How can a small protein grip a surface where acidic loops lie beside aromatic and other nonpolar side chains? Nonpolar groups gain from being buried, whereas charged groups give up water reluctantly unless a polar partner replaces it. This is the problem that a DUF1877 domain-containing protein from Actinomycetes poses for a 78-residue minibinder. All structures and binding outcomes here are computed predictions, not laboratory measurements.

Target sequence: MRVSPAELARAKDDLDWAYDLVRAAMDGEDDRVGGTGKAWHAFDFLLDRRGIELPIVVGAEAIVETPEADPDDDEYVEDLAHDWGYGSPRYLTAEQVAAANALLGALTEQDLSRGVDQAELERADIYPMVWDRPDQLSWVTHHLPYAQRFFAAAATDGDAVICWLD

Starting binder: RIIIDIDEDGARAFLEAARYYYANPERFRDSRIQREFFKRLARELYRRYGARVTALQLAMIIDGHSSVEELLPYLRLR

## Variant 1: M60Y

Is M60Y an upgrade over the starting design? No, it is predicted to be a large downgrade. Met60, in binder helix 4, nestles against the target's Trp40, His41 and Tyr127. With tyrosine, no reliable binding arrangement emerges, suggesting that a rigid ring cannot fit where flexible methionine does.

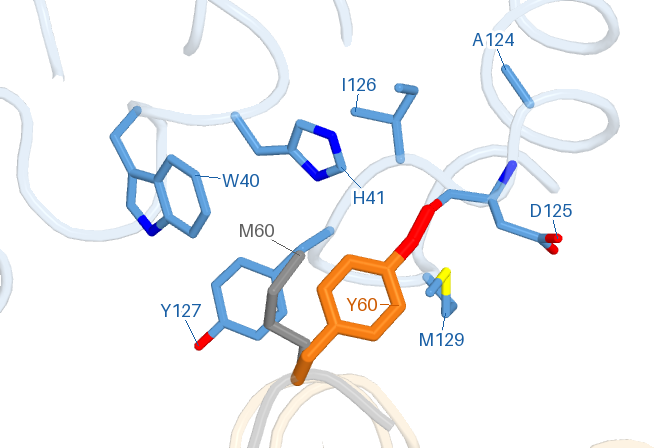
M60Y, with the old side chain gray, the new one orange, and target residues including Trp40, His41 and Tyr127 blue. Dashes in these pictures mark polar contacts in a single prediction; only those that persist from model to model count as bonds in the text.

## Variant 2: K39L/L56W

Could K39L/L56W weaken the interaction? Yes, it is expected to weaken it greatly. Binder Lys39, in helix 3, forms a salt bridge with target Asp83 and hydrogen-bonds to the Gly85 backbone. Binder Leu56, in helix 4, rests against target Tyr86 and Leu165. The variant cannot be placed with confidence; lost polar bonds, added bulk or both could be responsible.

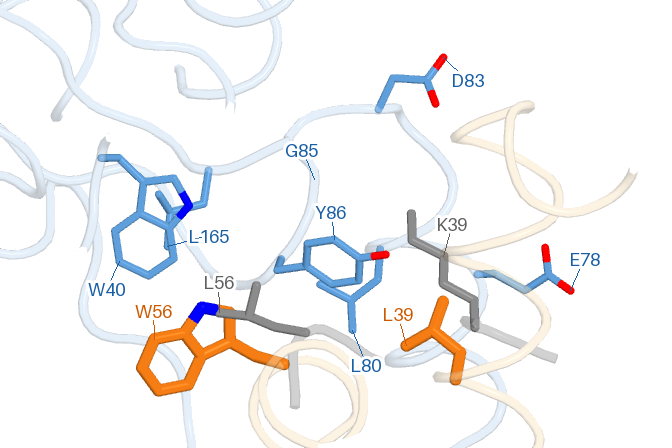
K39L/L56W with target Asp83, Gly85, Tyr86 and Leu165.

## Variant 3: G64Q

If we make G64Q, do we lose affinity? Yes, predicted affinity falls sharply. Gly64, ending binder helix 4, shares a backbone-to-backbone hydrogen bond with target Met129. Glutamine leaves the complex uncertain, perhaps because such a close approach allows no room for a side chain.

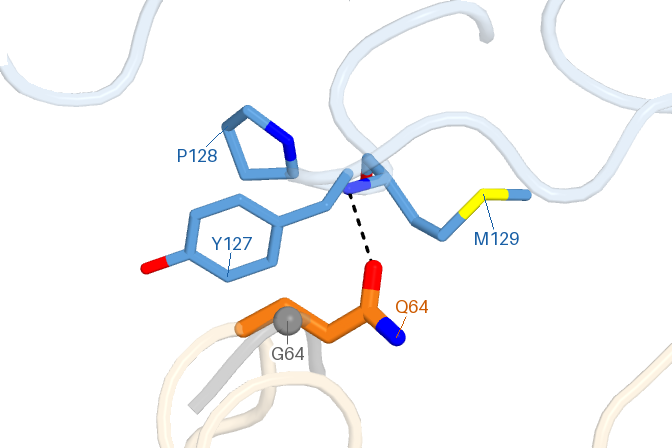
G64Q beside target Tyr127, Pro128 and Met129.

## Variant 4: R1A

What should R1A do to target engagement? Weaker engagement is predicted. The binder's first residue only grazes target Asp125, whether arginine or alanine, and binder Arg43 gains a contact with target Val77. These contacts do not explain the decline.

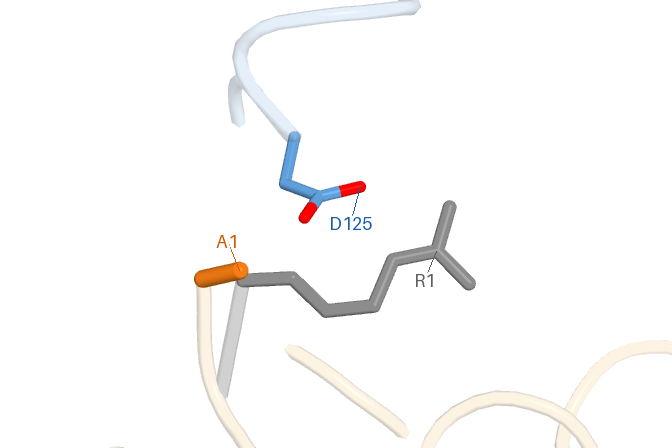
R1A near target Asp125.

## Variant 5: G64L

What is the expected affinity change for G64L? A large decrease. Glycine's backbone bond to target Met129 gives way to a complex too uncertain to interpret. Polar glutamine and nonpolar leucine both fare badly, which points to size or backbone geometry as the constraint.

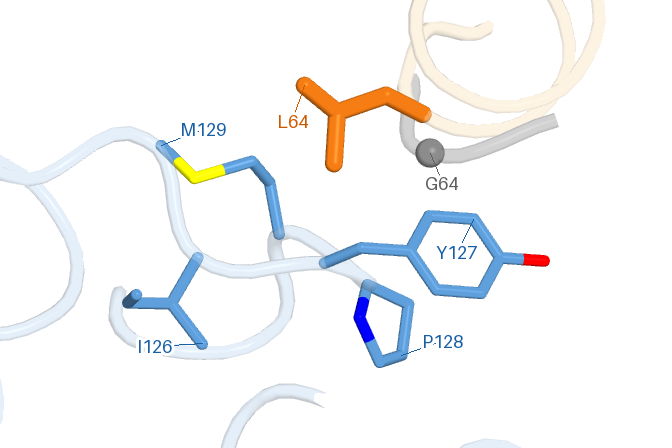
G64L with target Ile126, Tyr127, Pro128 and Met129.

## Variant 6: R52Y/Y74D

Does R52Y/Y74D help, hurt or make no difference? It is predicted to hurt. The binder's loop residue Arg52 brushes target Pro71, while its Tyr74, in helix 5, lies against and hydrogen-bonds to target Asp125. The new contacts are unresolved. Aspartate may repel Asp125, but neither mutation is tested alone.

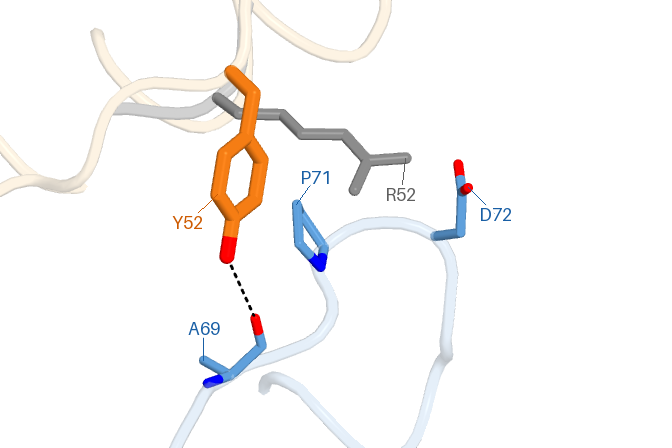
R52Y near target Ala69, Pro71 and Asp72.

## Variant 7: R1G/L56R

Is R1G/L56R an upgrade for binding? No, it is modelled as a severe downgrade. Binder Arg1 hardly reaches target Asp125, but Leu56 sits against the target's Tyr86 and Leu165. No dependable placement emerges afterward. Burying a charge in that nonpolar patch could be costly, though losing Arg1 may contribute.

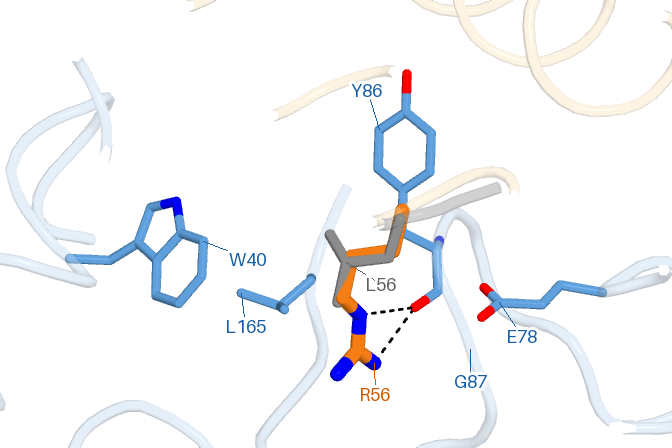
L56R among target Trp40, Glu78, Tyr86 and Leu165.

## Variant 8: K39H

Could K39H weaken the interaction? Unlikely; it is predicted to strengthen it. Lysine's salt bridge to target Asp83 becomes a histidine hydrogen bond, and the bond to the Gly85 backbone persists. Histidine also hydrogen-bonds to target Glu78 and leans on Leu80, so its compact polar ring seems well matched to this loop. K39H is carried forward.

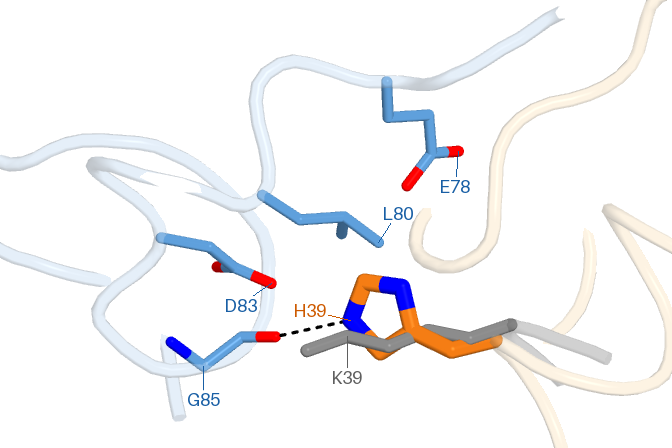
K39H with target Glu78, Leu80, Asp83 and Gly85.

## Variant 9: Q34L

If we add Q34L to the best design so far, do we lose affinity? Yes, computed affinity falls. Gln34, in binder helix 3, hydrogen-bonds to target Tyr86. Leucine's side chain cannot make that bond and only skims the tyrosine, which probably explains the loss.

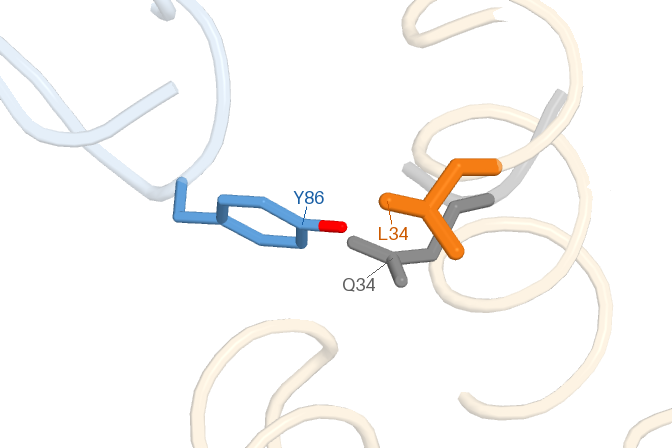
Q34L beside target Tyr86.

## Variant 10: H65L

What follows from H65L for target engagement? Much weaker engagement is predicted. Both side chains at this binder loop position contact target Met129. Binder Arg1 gains a salt bridge to target Asp125, while binder Ala55 loses its backbone hydrogen bond to target Glu78. That exchange does not readily explain so large a drop.

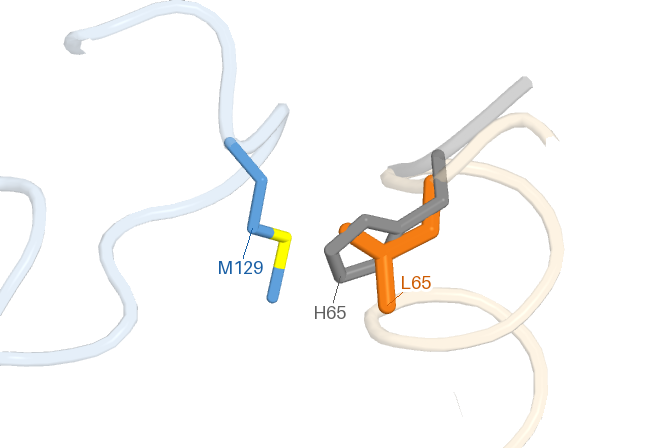
H65L beside target Met129.

## Variant 11: H39Q

What affinity change is expected for H39Q? A steep decrease. Glutamine keeps the hydrogen bonds to target Asp83 and Gly85 but loses histidine's contacts with Glu78 and Leu80. Binder Ala55 also lets go of Glu78. The ring's shape, as well as its polarity, appears to matter.

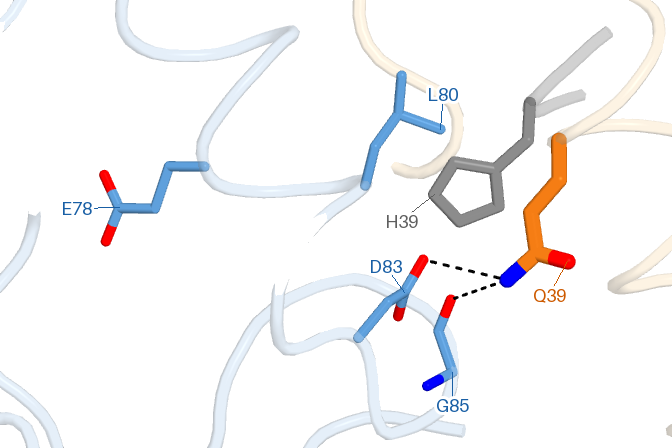
H39Q with target Glu78, Leu80, Asp83 and Gly85.

## Variant 12: R1Y

Is R1Y helpful, harmful or neutral? Harmful, by prediction. A glancing contact with target Asp125 becomes an equally faint one with target Arg123, and binder Ala55 loses its bond to target Glu78. Every replacement tried for Arg1 removes positive charge near an acidic target, a possible common cause.

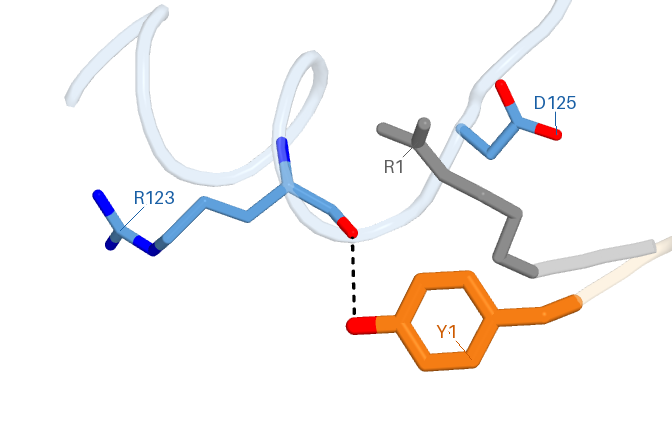
R1Y near target Arg123 and Asp125.

## Variant 13: R35M

Is R35M an upgrade over the best design so far? No, it is a predicted downgrade. In binder helix 3, methionine meets the same target residues as arginine: Gly85, Tyr86 and Asp166. However, binder Ala55 loses contact with target Glu78 and Tyr86. That loosening, or the missing charge beside Asp166, may be the cost.

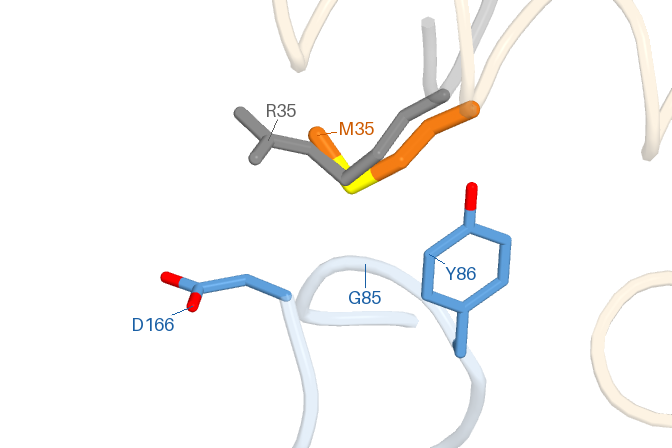
R35M with target Gly85, Tyr86 and Asp166.

## Variant 14: A59L

Could A59L weaken the interaction? Unlikely; stronger binding is expected. From binder helix 4, both alanine and leucine touch target Tyr86, but the larger leucine plausibly buries more of its ring. A59L joins K39H in the best design so far.

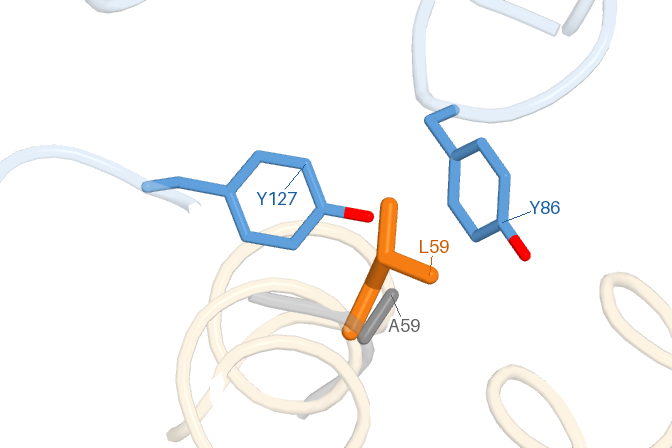
A59L with target Tyr86 and Tyr127.

## Variant 15: D63L

If we make D63L, do we lose affinity? Yes, modelled affinity plunges. Asp63, in binder helix 4, forms a salt bridge with target Lys38 and both touches and hydrogen-bonds to target Tyr127. Leucine yields no trustworthy complex, probably because it leaves those polar groups without their partner.

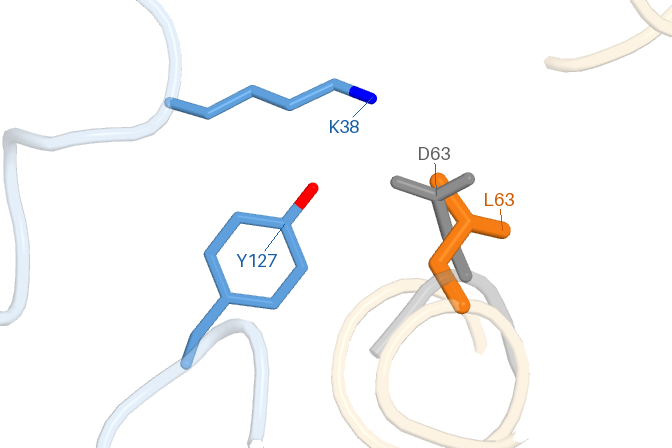
D63L with target Lys38 and Tyr127.

## Variant 16: I2L/Y74R

How should I2L/Y74R affect target engagement? Stronger engagement is predicted. In the binder's opening loop, Ile2 scarcely meets target Asp125, whereas Leu2 hydrogen-bonds to it through the backbone. Binder Arg74 replaces tyrosine's hydrogen bond and packing with a salt bridge to the same aspartate. Either mutation could account for the gain, and both are kept.

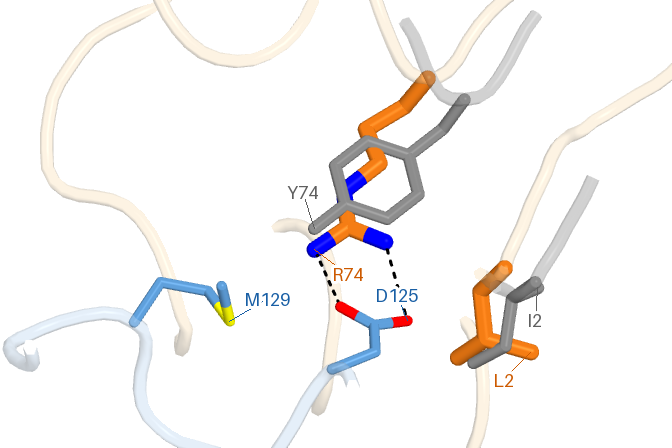
I2L/Y74R with target Asp125 and Met129.

## Variant 17: L56V

What is the expected affinity change for L56V? A decrease. Binder Leu56 now spans target Trp40, Tyr86 and Leu165, while the shorter valine reaches only Tyr86. A new salt bridge from binder Arg35 to target Asp166 apparently cannot make up for the lost packing.

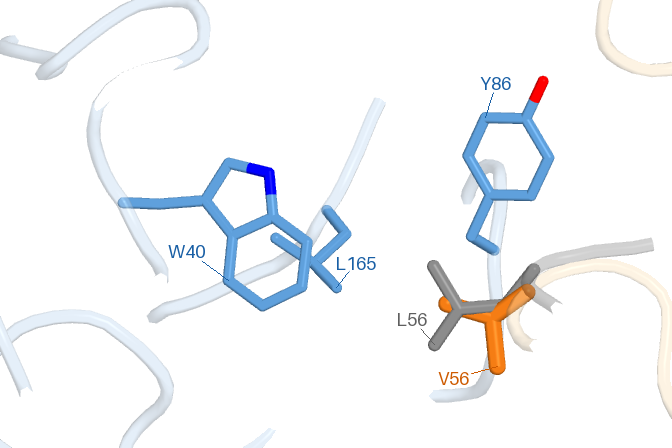
L56V among target Trp40, Tyr86 and Leu165.

## Variant 18: A42L

Does A42L help, hurt or leave binding unchanged? It is predicted to be about neutral. This position in binder helix 3 trades a marginal contact with target Glu78 for one with Leu80, so the extra bulk seems to find little use. The mutation is not kept.

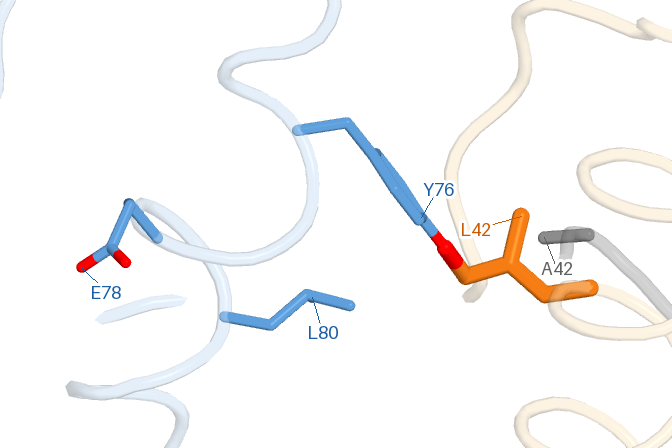
A42L near target Tyr76, Glu78 and Leu80.

## What the target asks of a binder

The best design overall carries I2L/K39H/A59L/Y74R and is predicted to bind far better than the start.

Its sequence: RLIIDIDEDGARAFLEAARYYYANPERFRDSRIQREFFHRLARELYRRYGARVTALQLLMIIDGHSSVEELLPRLRLR

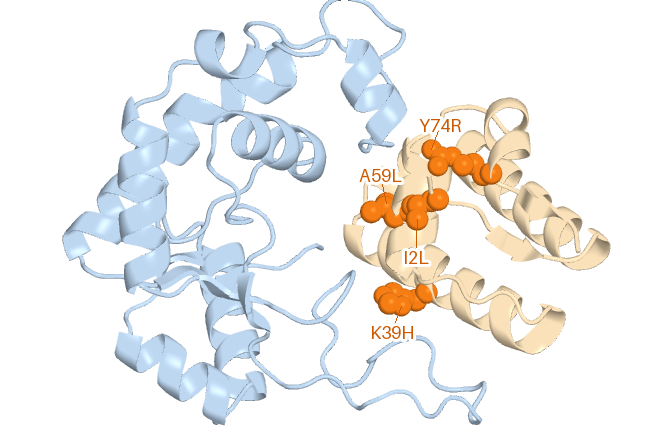
The final complex, with the target pale blue, the binder pale orange and the side chains changed from the start as orange spheres.

The predictions favor a closely fitted nonpolar face on binder helix 4: Leu56 and Leu59 against target Tyr86, and flexible Met60 against target Trp40, His41 and Tyr127. Beside these, they favor binder Asp63 paired with target Lys38, and the binder's Gly64 and His65 at target Met129.

Around this core, they prefer polar partners: binder His39 for target Glu78 and Asp83, binder Gln34 for target Tyr86, and binder Arg35 near target Asp166. Target Asp125 is best served by keeping binder Arg1 and adding Leu2 and Arg74 together.

They argue against adding a side chain at binder position 64, placing tyrosine at 60, shortening Leu56, or swapping the polar partners for nonpolar ones. Tryptophan or arginine at 56 and aspartate at 74 also look unfavorable, though each appears only alongside another mutation.